# Side-chain replacements in an antibody Fv against a bacterial YkoF domain

## The starting design

The starting design was an antibody Fv, made of a heavy and a light variable domain. Its target was a bacterial protein containing a putative thiamin/hydroxymethyl pyrimidine-binding YkoF domain. Every structure and binding effect described here was computed rather than measured.

Target sequence: MLITAQFSIYPLKVENYGDYVYDTVRIVKSFGLDVTVGPTSSVTYGDSELIFKAFNEVMRQFEGKVHFVFVITLSNACPKP

Starting design: VH: EVQLVESGGGLVQPKGSLKLSCAASGFTFSIFSMNWVRQAPGKGLEWVARIRTKVYSSVTYYADSVKDRFTISRDDSQSMLYLQMNNLKTEDTAMYYCVRSGFNYWGQGTSVTVSS VL: DIQMTQSPASLSASVGETVTITCRASGNIRGELAWFQQKQGKSPQLLVYNADSLADGVPSRFSGSGSGTQYSLKINSLQPEDFGSYYCQHTYDEPYTFGGGTKLEIK

Modelled complex:
Amino acid sequence: MLITAQFSIYPLKVENYGDYVYDTVRIVKSFGLDVTVGPTSSVTYGDSELIFKAFNEVMRQFEGKVHFVFVITLSNACPKP
Amino acid sequence: EVQLVESGGGLVQPKGSLKLSCAASGFTFSIFSMNWVRQAPGKGLEWVARIRTKVYSSVTYYADSVKDRFTISRDDSQSMLYLQMNNLKTEDTAMYYCVRSGFNYWGQGTSVTVSS
Amino acid sequence: DIQMTQSPASLSASVGETVTITCRASGNIRGELAWFQQKQGKSPQLLVYNADSLADGVPSRFSGSGSGTQYSLKINSLQPEDFGSYYCQHTYDEPYTFGGGTKLEIK
Repeated sequence: MLITAQFSIYPLKVENYGDYVYDTVRIVKSFGLDVTVGPTSSVTYGDSELIFKAFNEVMRQFEGKVHFVFVITLSNACPKP
Repeated sequence: EVQLVESGGGLVQPKGSLKLSCAASGFTFSIFSMNWVRQAPGKGLEWVARIRTKVYSSVTYYADSVKDRFTISRDDSQSMLYLQMNNLKTEDTAMYYCVRSGFNYWGQGTSVTVSS
Repeated sequence: DIQMTQSPASLSASVGETVTITCRASGNIRGELAWFQQKQGKSPQLLVYNADSLADGVPSRFSGSGSGTQYSLKINSLQPEDFGSYYCQHTYDEPYTFGGGTKLEIK
């Protein structure tokens, strides 16, 4: 189904948190999803299965490297960013 | 099954025009940026153009070698990608591929030959 | 515009050998680099995205590495089906330029 996903990542106990924020956006874009980067979060619009696959890959790539909080808000009510 | 099928290639004279089409199926076309990539005979790959989705105002990007001569466009209702090629040159001779954003799905290509 | 310098242009190797192909970007591409395999007469196929992530269905004998401006594709224990052409590409910003290619031939 088509959804809007707002997302942000909060790496814990690291000095290079900006690199993890950039990498999160880069990974989502690599699935062919367009991303709008905002001051506190990012937004993508697309198929839910593809978006969840992208978010799973973000978590997989950070596994064992950094503890994080990944905040994700999903909506089907407002399909454009 | 994701499918991309190019068509519209052929033989054309220098300074001529040609319009390529790419029919997409097996995915929601309207949510993906799309690209054209070409390959001259016996040569490497060259990125040609990209068009973003309607959500991002269908912004277009072009390689310098084709800028102002080629126009990329899309019809989301028909799931079609297009490349209008004007003022063709012999160096535009190539196989032209339709490519979905992420570069994980490519069509089979359509051949363009620009020759006197 | 970022240019990709790929080396070597051609490479001969035997089945079972390990080979490495390199790409240098003219500016920092922050890991937004892909590797493709192209067999003669076929469309390119994605092998590696984001420098070090294997595309679906790609054998684990392929691996990508690198950061900044320097990137490599390593093929362990070459198989007969691995011979063909290889290309790198960045997707950091447009134009999404490709490297010049590497033709991998059986020795």

Numbering runs sequentially along each chain and follows no antibody scheme. Antibody residues are labelled heavy or light, and all others belong to the target.

The heavy chain covered a target loop and a neighbouring strand. In the loop, D34 formed salt bridges with heavy R50 and R52 and hydrogen bonds with heavy S33 and Y56, while G32 met heavy F32 and S101. Heavy I31 and V55 rested on Y45 in the strand. The light chain lay along a helix presenting D19, Y22, R26 and S30.

Each mutant was built from, and compared with, the best design so far, called the reference.

## Heavy T28->M

Heavy T28, in CDR-H1, only grazed L2 on a target strand. Relative to the reference, T28->M made the Fv a poorer predicted binder. The mutant could not be placed reliably on the target, and so faint an original contact did not explain the loss. Threonine was kept.

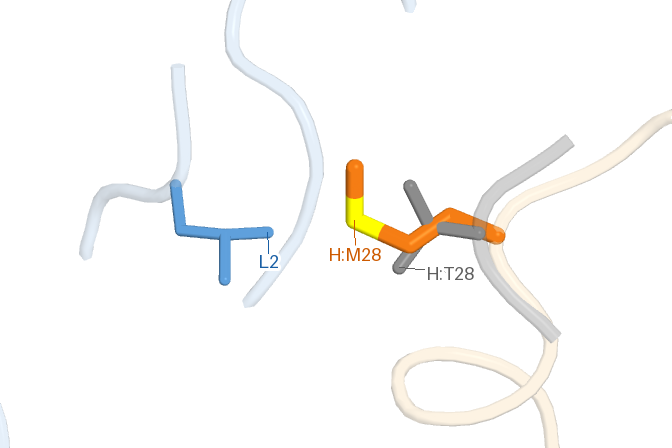
Heavy T28->M beside target L2, with the old side chain gray, the new one orange and target residues blue, as in all the close-ups. Here and below, any dashes link polar atoms that lie close in one sampled model; the discussion ignores those that don't recur across predictions.

## Heavy Y56->F

Heavy Y56, in CDR-H2, lay against D34 and hydrogen-bonded to its backbone. The Y56->F mutant behaved as an improved binder in the prediction and became the reference.

The phenylalanine gave up the hydrogen bond but spread across D34, T36, V43 and T44. Heavy T53 also began to touch D34 and bond to it through its own backbone, while heavy I31 left L2. Removing the hydroxyl probably freed the ring to settle on a broader, partly nonpolar surface.

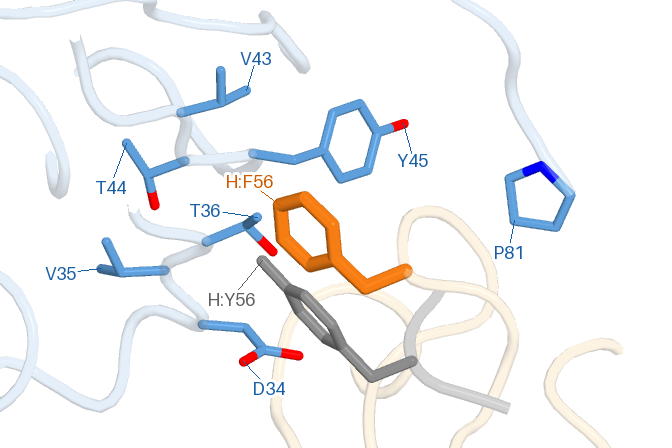
Heavy Y56->F with target D34, V35, T36, V43, T44 and Y45.

## Heavy R50->N and light N50->L

Heavy R50 formed a salt bridge with D34. Light N50, in CDR-L2, leaned on R26 and hydrogen-bonded to S30. With R50->N and N50->L together, predicted affinity fell sharply, and neither was kept.

No dependable binding arrangement emerged. One replacement removed a positive charge and the other a polar amide, so either or both could have been responsible.

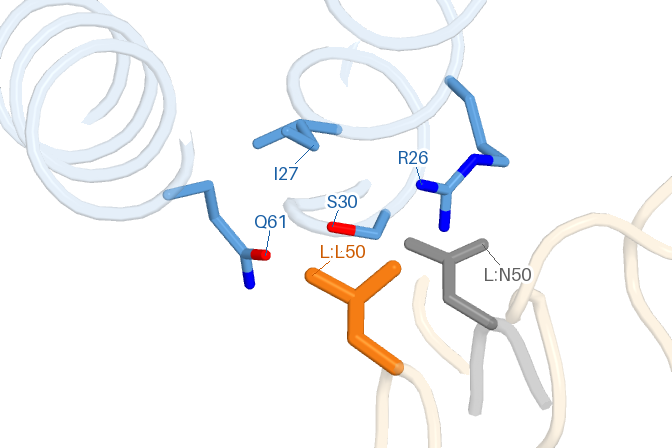
Light N50->L with target R26, I27, S30 and Q61.

## Heavy F32->N

Heavy F32, in CDR-H1, rested on G32 and L50 of the target. For the F32->N mutant, modelled binding deteriorated greatly, and the reference stood.

The complex had no trustworthy structure. Glycine leaves its backbone open to the flat face of a ring, and leucine offers a nonpolar partner, so a small polar amide was probably a poor substitute.

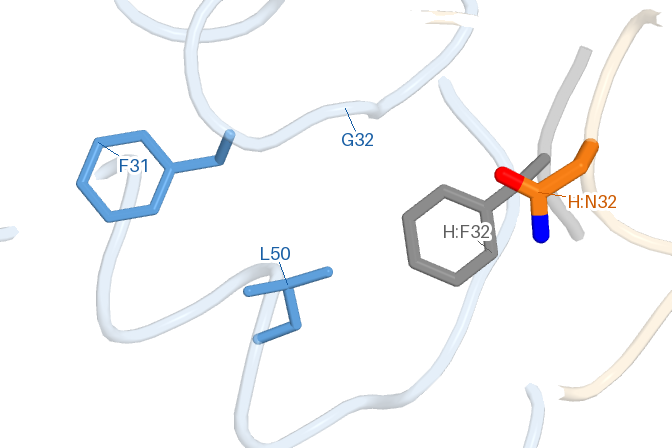
Heavy F32->N with target F31, G32 and L50.

## Light E32->K

In the reference, light E32 of CDR-L1 hydrogen-bonded to Y22, lay against Y22 and R26, and formed a salt bridge with K29. The charge reversal E32->K severely impaired predicted binding and was discarded.

The mutant's position on the target was uncertain. A lysine here would face the positive R26 and K29, making repulsion a likely cause.

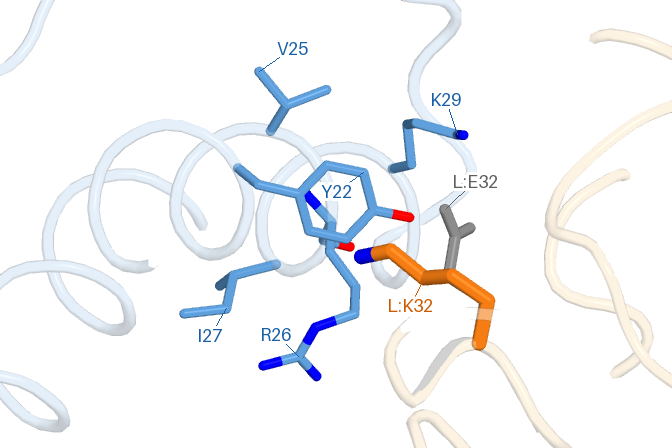
Light E32->K, laid onto the earlier design's pose, with target Y22, V25, R26, I27 and K29.

## Light Y92->R

Light Y92, in CDR-L3, sat against Y22 on the helix. Y92->R made computed binding essentially no different, so tyrosine stayed.

The arginine kept the contact and added a hydrogen bond to Y22. Its flat guanidinium group may have stood in for the ring, but the extra bond brought no evident gain.

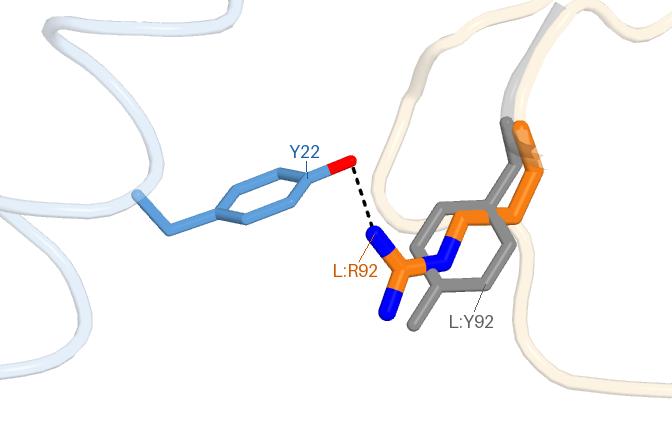
Light Y92->R with target Y22.

## Light Y49->S

Light Y49, a framework residue, touched S30 on the helix. Relative to the reference, Y49->S gave a poorer binder in the model and was dropped.

The serine made no lasting contact with the target, probably because it was too short. Framework residues can contribute to an interface just as CDR residues do.

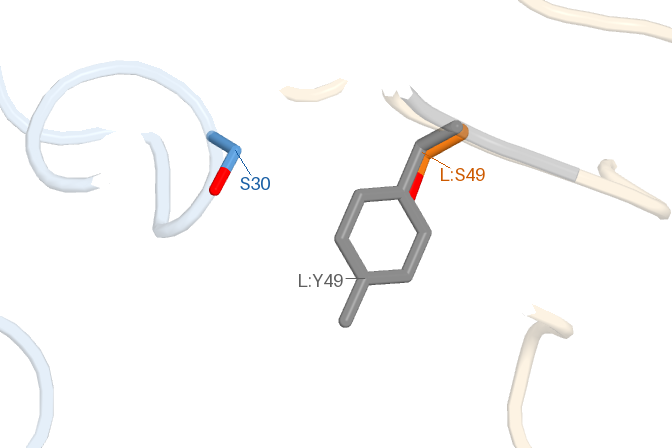
Light Y49->S with target S30.

## Heavy I31->F

Heavy I31, in CDR-H1, lay over Y45, G46 and D47. The I31->F mutant behaved as a badly compromised binder in the calculation and was set aside.

Its placement could not be established. The larger, rigid ring may have fitted poorly where the loop approached the target strand.

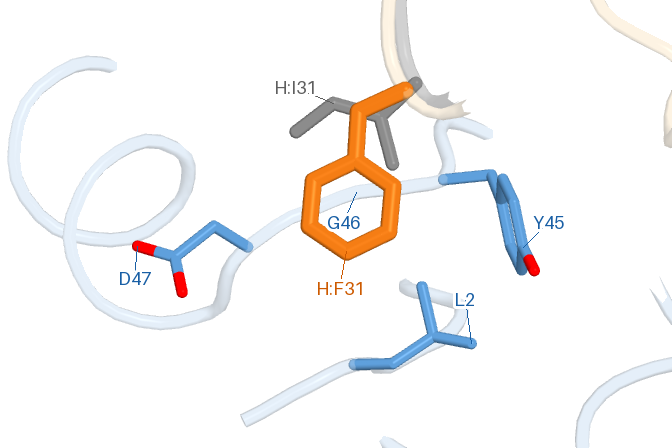
Heavy I31->F with target L2, Y45, G46 and D47.

## Heavy I31->T and light E32->D

Heavy I31 covered Y45, G46 and D47, while light E32 engaged Y22, R26 and K29. With I31->T and E32->D, affinity was expected to increase, and both replacements entered the reference.

Heavy T31 retained Y45 and G46 but no longer reached D47. Light D32 kept its contacts with Y22 and R26, including the hydrogen bond to Y22, and lost the K29 salt bridge. The backbone of light G31 gained a hydrogen bond to R26. Shorter side chains may have allowed a closer fit, although neither replacement could be credited alone.

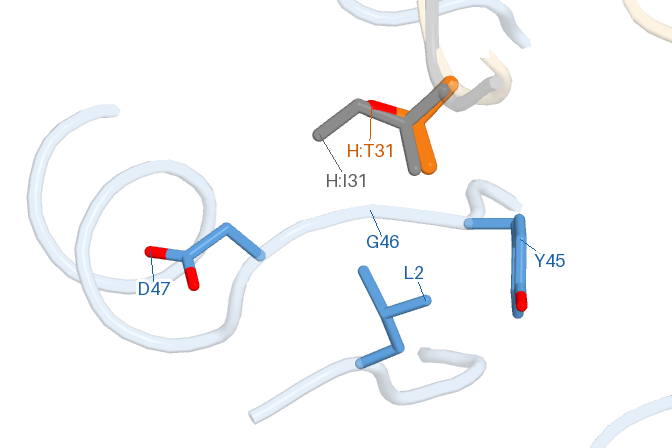
Heavy I31->T with target L2, Y45, G46 and D47.

## Heavy T31->Y and S33->T

Heavy T31 contacted Y45 and G46, and heavy S33 hydrogen-bonded to D34. For the mutant carrying T31->Y and S33->T, predicted binding deteriorated markedly, and both were rejected.

Heavy Y31 touched L2, G46 and D47 but missed Y45. Heavy T33 still bonded to D34, yet the salt bridge from heavy R50 disappeared. The result agreed with the earlier difficulty with a ring at heavy position 31, though the added methyl at position 33 might also have crowded the groups around D34.

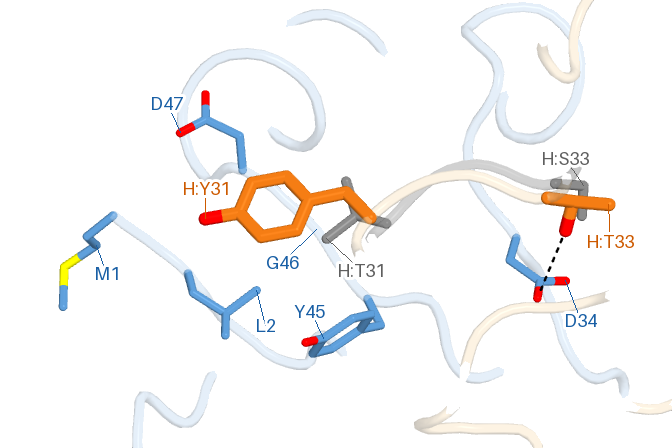
Heavy T31->Y and S33->T with target M1, L2, D34, Y45, G46 and D47.

## Light R30->Y

Light R30, in CDR-L1, formed a salt bridge with D19, rested on Y22 and bonded to R26 through its backbone. R30->Y greatly impaired modelled binding, so arginine remained.

The tyrosine retained only the Y22 contact. Light G31 also lost its bond to R26, and light D32 no longer nestled against Y22. The pairing with D19 probably helped hold this whole loop against the helix.

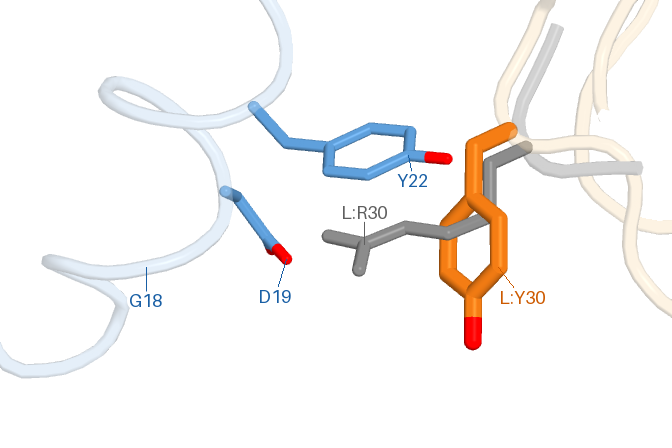
Light R30->Y with target G18, D19 and Y22.

## Light D32->N

Light D32 hydrogen-bonded to Y22 and lay against both Y22 and R26. D32->N made predicted binding weaker and was not adopted.

The asparagine kept the hydrogen bond and the R26 contact but sat less snugly on Y22. R26 lost its bond to light G31 and gained one to light N50. Since asparagine is close to aspartate in shape, charge was the likely difference. This fitted the whole series, in which acids were favored, the neutral amide less so and lysine strongly disfavored.

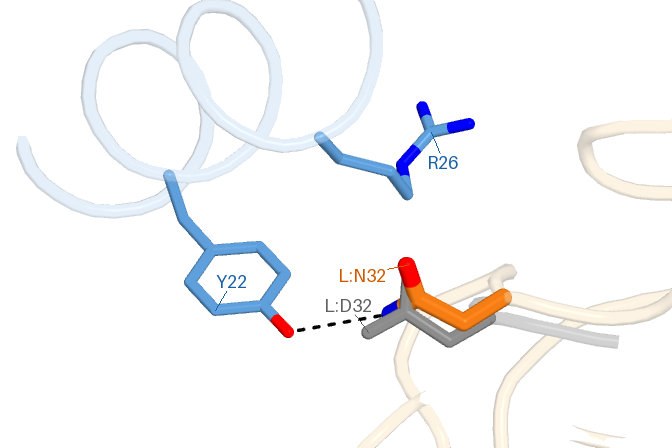
Light D32->N with target Y22 and R26.

## Heavy T53->R

Heavy T53, in CDR-H2, pressed against D34 and hydrogen-bonded to it through both backbone and side chain. Relative to the reference, T53->R made the Fv a far poorer predicted binder, and threonine was retained.

No credible docked structure resulted. Although arginine complements aspartate in charge, heavy R50 and R52 were already nearby, and a long side chain probably could not reproduce the threonine's short-range bonding.

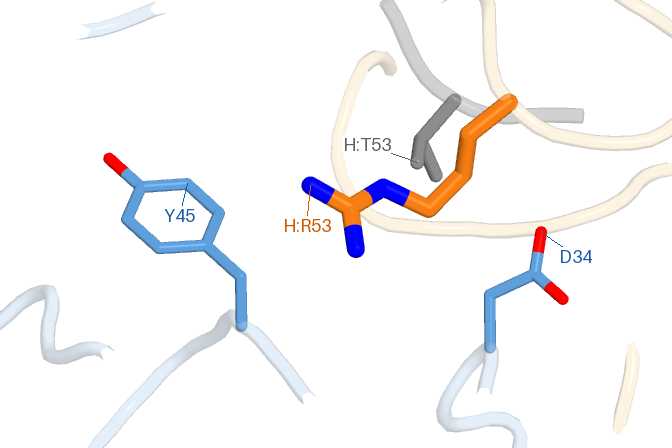
Heavy T53->R with target D34 and Y45.

## Heavy F56->H and light N50->E

Heavy F56 by now covered D34, V35, T36, V43 and T44. Light N50 touched R26 and hydrogen-bonded to S30. The mutant with F56->H and N50->E was predicted to behave as a severely compromised binder, and the reference was unchanged.

Heavy H56 bonded to T36 but lost V43 and T44, while heavy R52 lost its own bond to T36 and its close fit against D34. Light E50 formed a salt bridge with R26 and touched S30 without the hydrogen bond. The new polar interactions apparently did not repay these losses, but the blame could not be divided between the replacements.

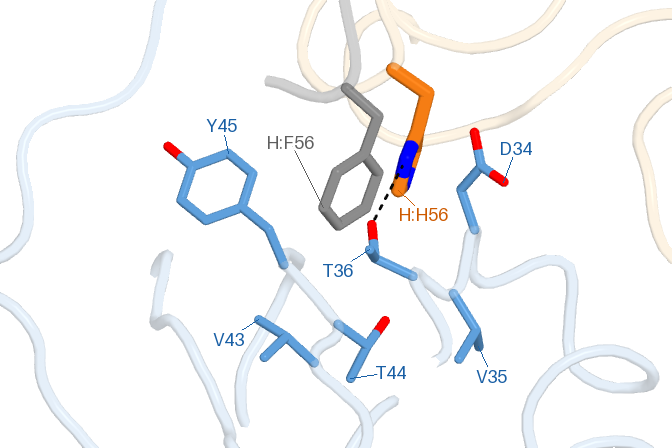
Heavy F56->H with target D34, V35, T36, V43, T44 and Y45.

## Light G31->E

Light G31, in CDR-L1, hydrogen-bonded to R26 through its backbone. With G31->E, affinity was expected to stay about level, and glycine was kept.

The backbone bond vanished, and the glutamate lay near the similarly charged D23. Light N50 gained a hydrogen bond to R26, which may have offset these drawbacks.

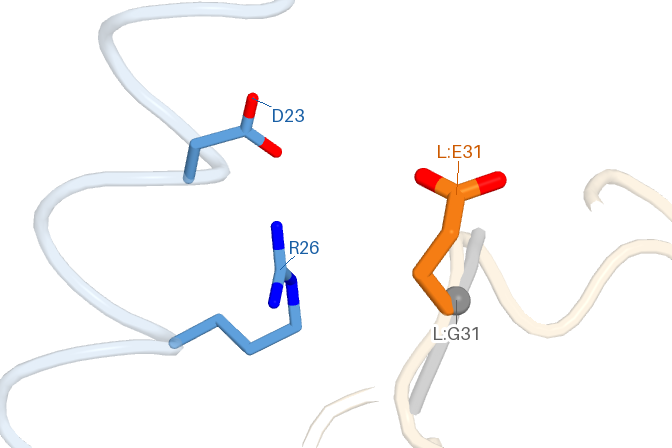
Light G31->E with target D23 and R26.

## Light G31->K

The reference still had light G31 with its backbone bond to R26. For the G31->K mutant, computed binding improved, and it became the reference.

The lysine lay along R26 in place of that bond, and light N50 again bonded to R26. Because the glutamate mutant shared the latter bond, it was unlikely to explain the gain alone. Lysine's hydrocarbon stem probably added useful contact, and its charge may have suited nearby D23, although no salt bridge appeared.

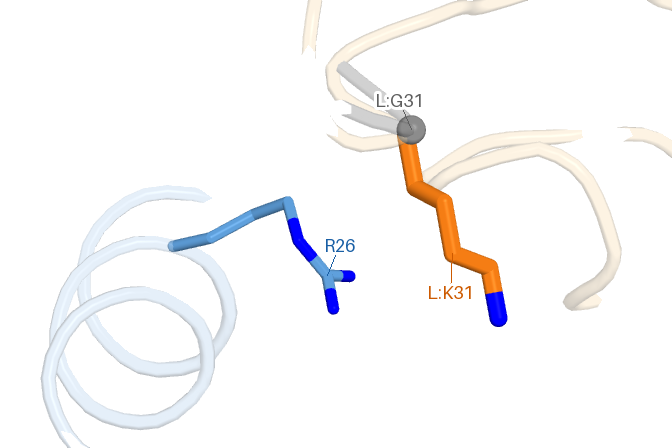
Light G31->K with target R26.

## Heavy R52->Q and K54->Y

In CDR-H2, heavy R52 lay against D34, formed a salt bridge with it, and hydrogen-bonded to T36 and the backbone of V35. Heavy K54 touched P81. Together, R52->Q and K54->Y impaired predicted binding, and neither was carried forward.

Heavy Q52 merely touched D34, and heavy T53 fitted less closely against it. Heavy Y54 contacted K80 and P81 and bonded to the K80 backbone. These gains at the target's tail probably failed to replace the arginine's network, though the replacements were not tested separately.

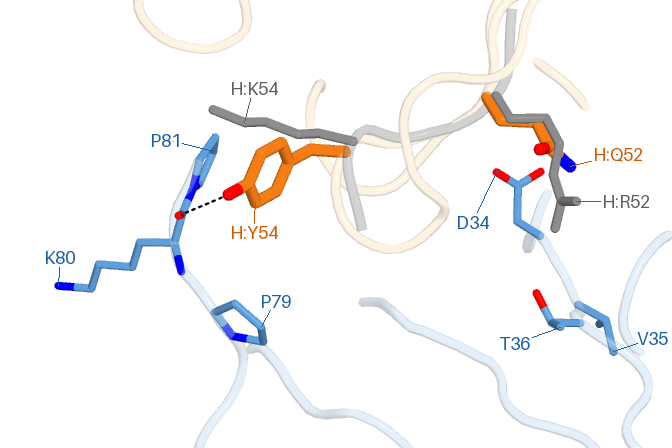
Heavy R52->Q and K54->Y with target D34, V35, T36, P79, K80 and P81.

## Heavy G102->A

Heavy G102, in CDR-H3, only brushed S30 and G32. G102->A made predicted binding stronger and was adopted.

The alanine rested on S30. Its methyl group probably filled a small gap, and it may also have stiffened the loop.

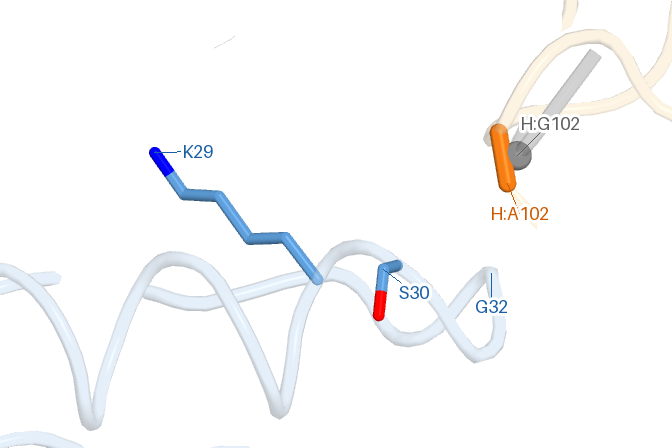
Heavy G102->A with target K29, S30 and G32.

## The final design

The best design carried heavy I31->T, Y56->F and G102->A with light G31->K and E32->D. It was predicted to bind far better than the start, and its interface was modelled with confidence.

Final design: VH: EVQLVESGGGLVQPKGSLKLSCAASGFTFSTFSMNWVRQAPGKGLEWVARIRTKVFSSVTYYADSVKDRFTISRDDSQSMLYLQMNNLKTEDTAMYYCVRSAFNYWGQGTSVTVSS VL: DIQMTQSPASLSASVGETVTITCRASGNIRKDLAWFQQKQGKSPQLLVYNADSLADGVPSRFSGSGSGTQYSLKINSLQPEDFGSYYCQHTYDEPYTFGGGTKLEIK

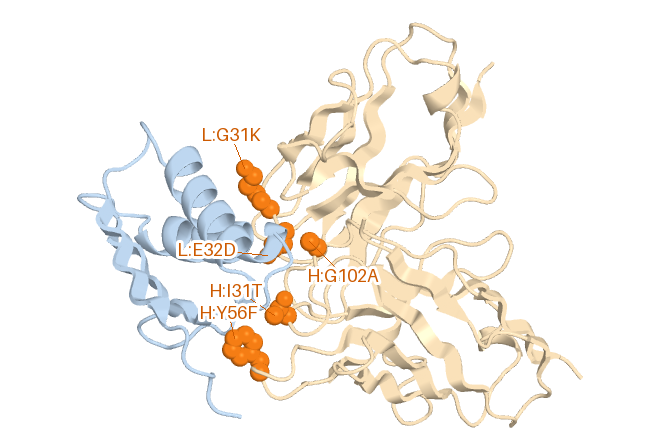
The whole final complex, with the target pale blue, the binder pale orange and the side chains that differ from the start as orange spheres.

## What this target wants from a binder

Around D34, the predictions favored arginines at heavy 50 and 52 and small hydroxyl side chains at heavy 33 and 53, although only position 53 was tested alone. On either side, they favored phenylalanines, with heavy F56 reaching V43 and T44 and heavy F32 covering G32 and L50. Heavy 31 was best served by a compact residue over Y45 and G46.

Along the helix, they favored arginine at light 30 for D19, lysine at light 31 alongside R26, and an acid at light 32 near Y22 and R26. S30 was covered by light Y49, the amide of light N50 and the methyl of heavy A102. Light 92 accepted either tyrosine or arginine against Y22.

The predictions argued against rings at heavy 31, methionine at heavy 28, arginine at heavy 53, small polar residues at heavy 32 or light 49, and loss of charge at light 30 or 32. New hydrogen bonds and salt bridges did not guarantee a gain, and the favored designs refined the fit while preserving the charge pairs at D34 and D19.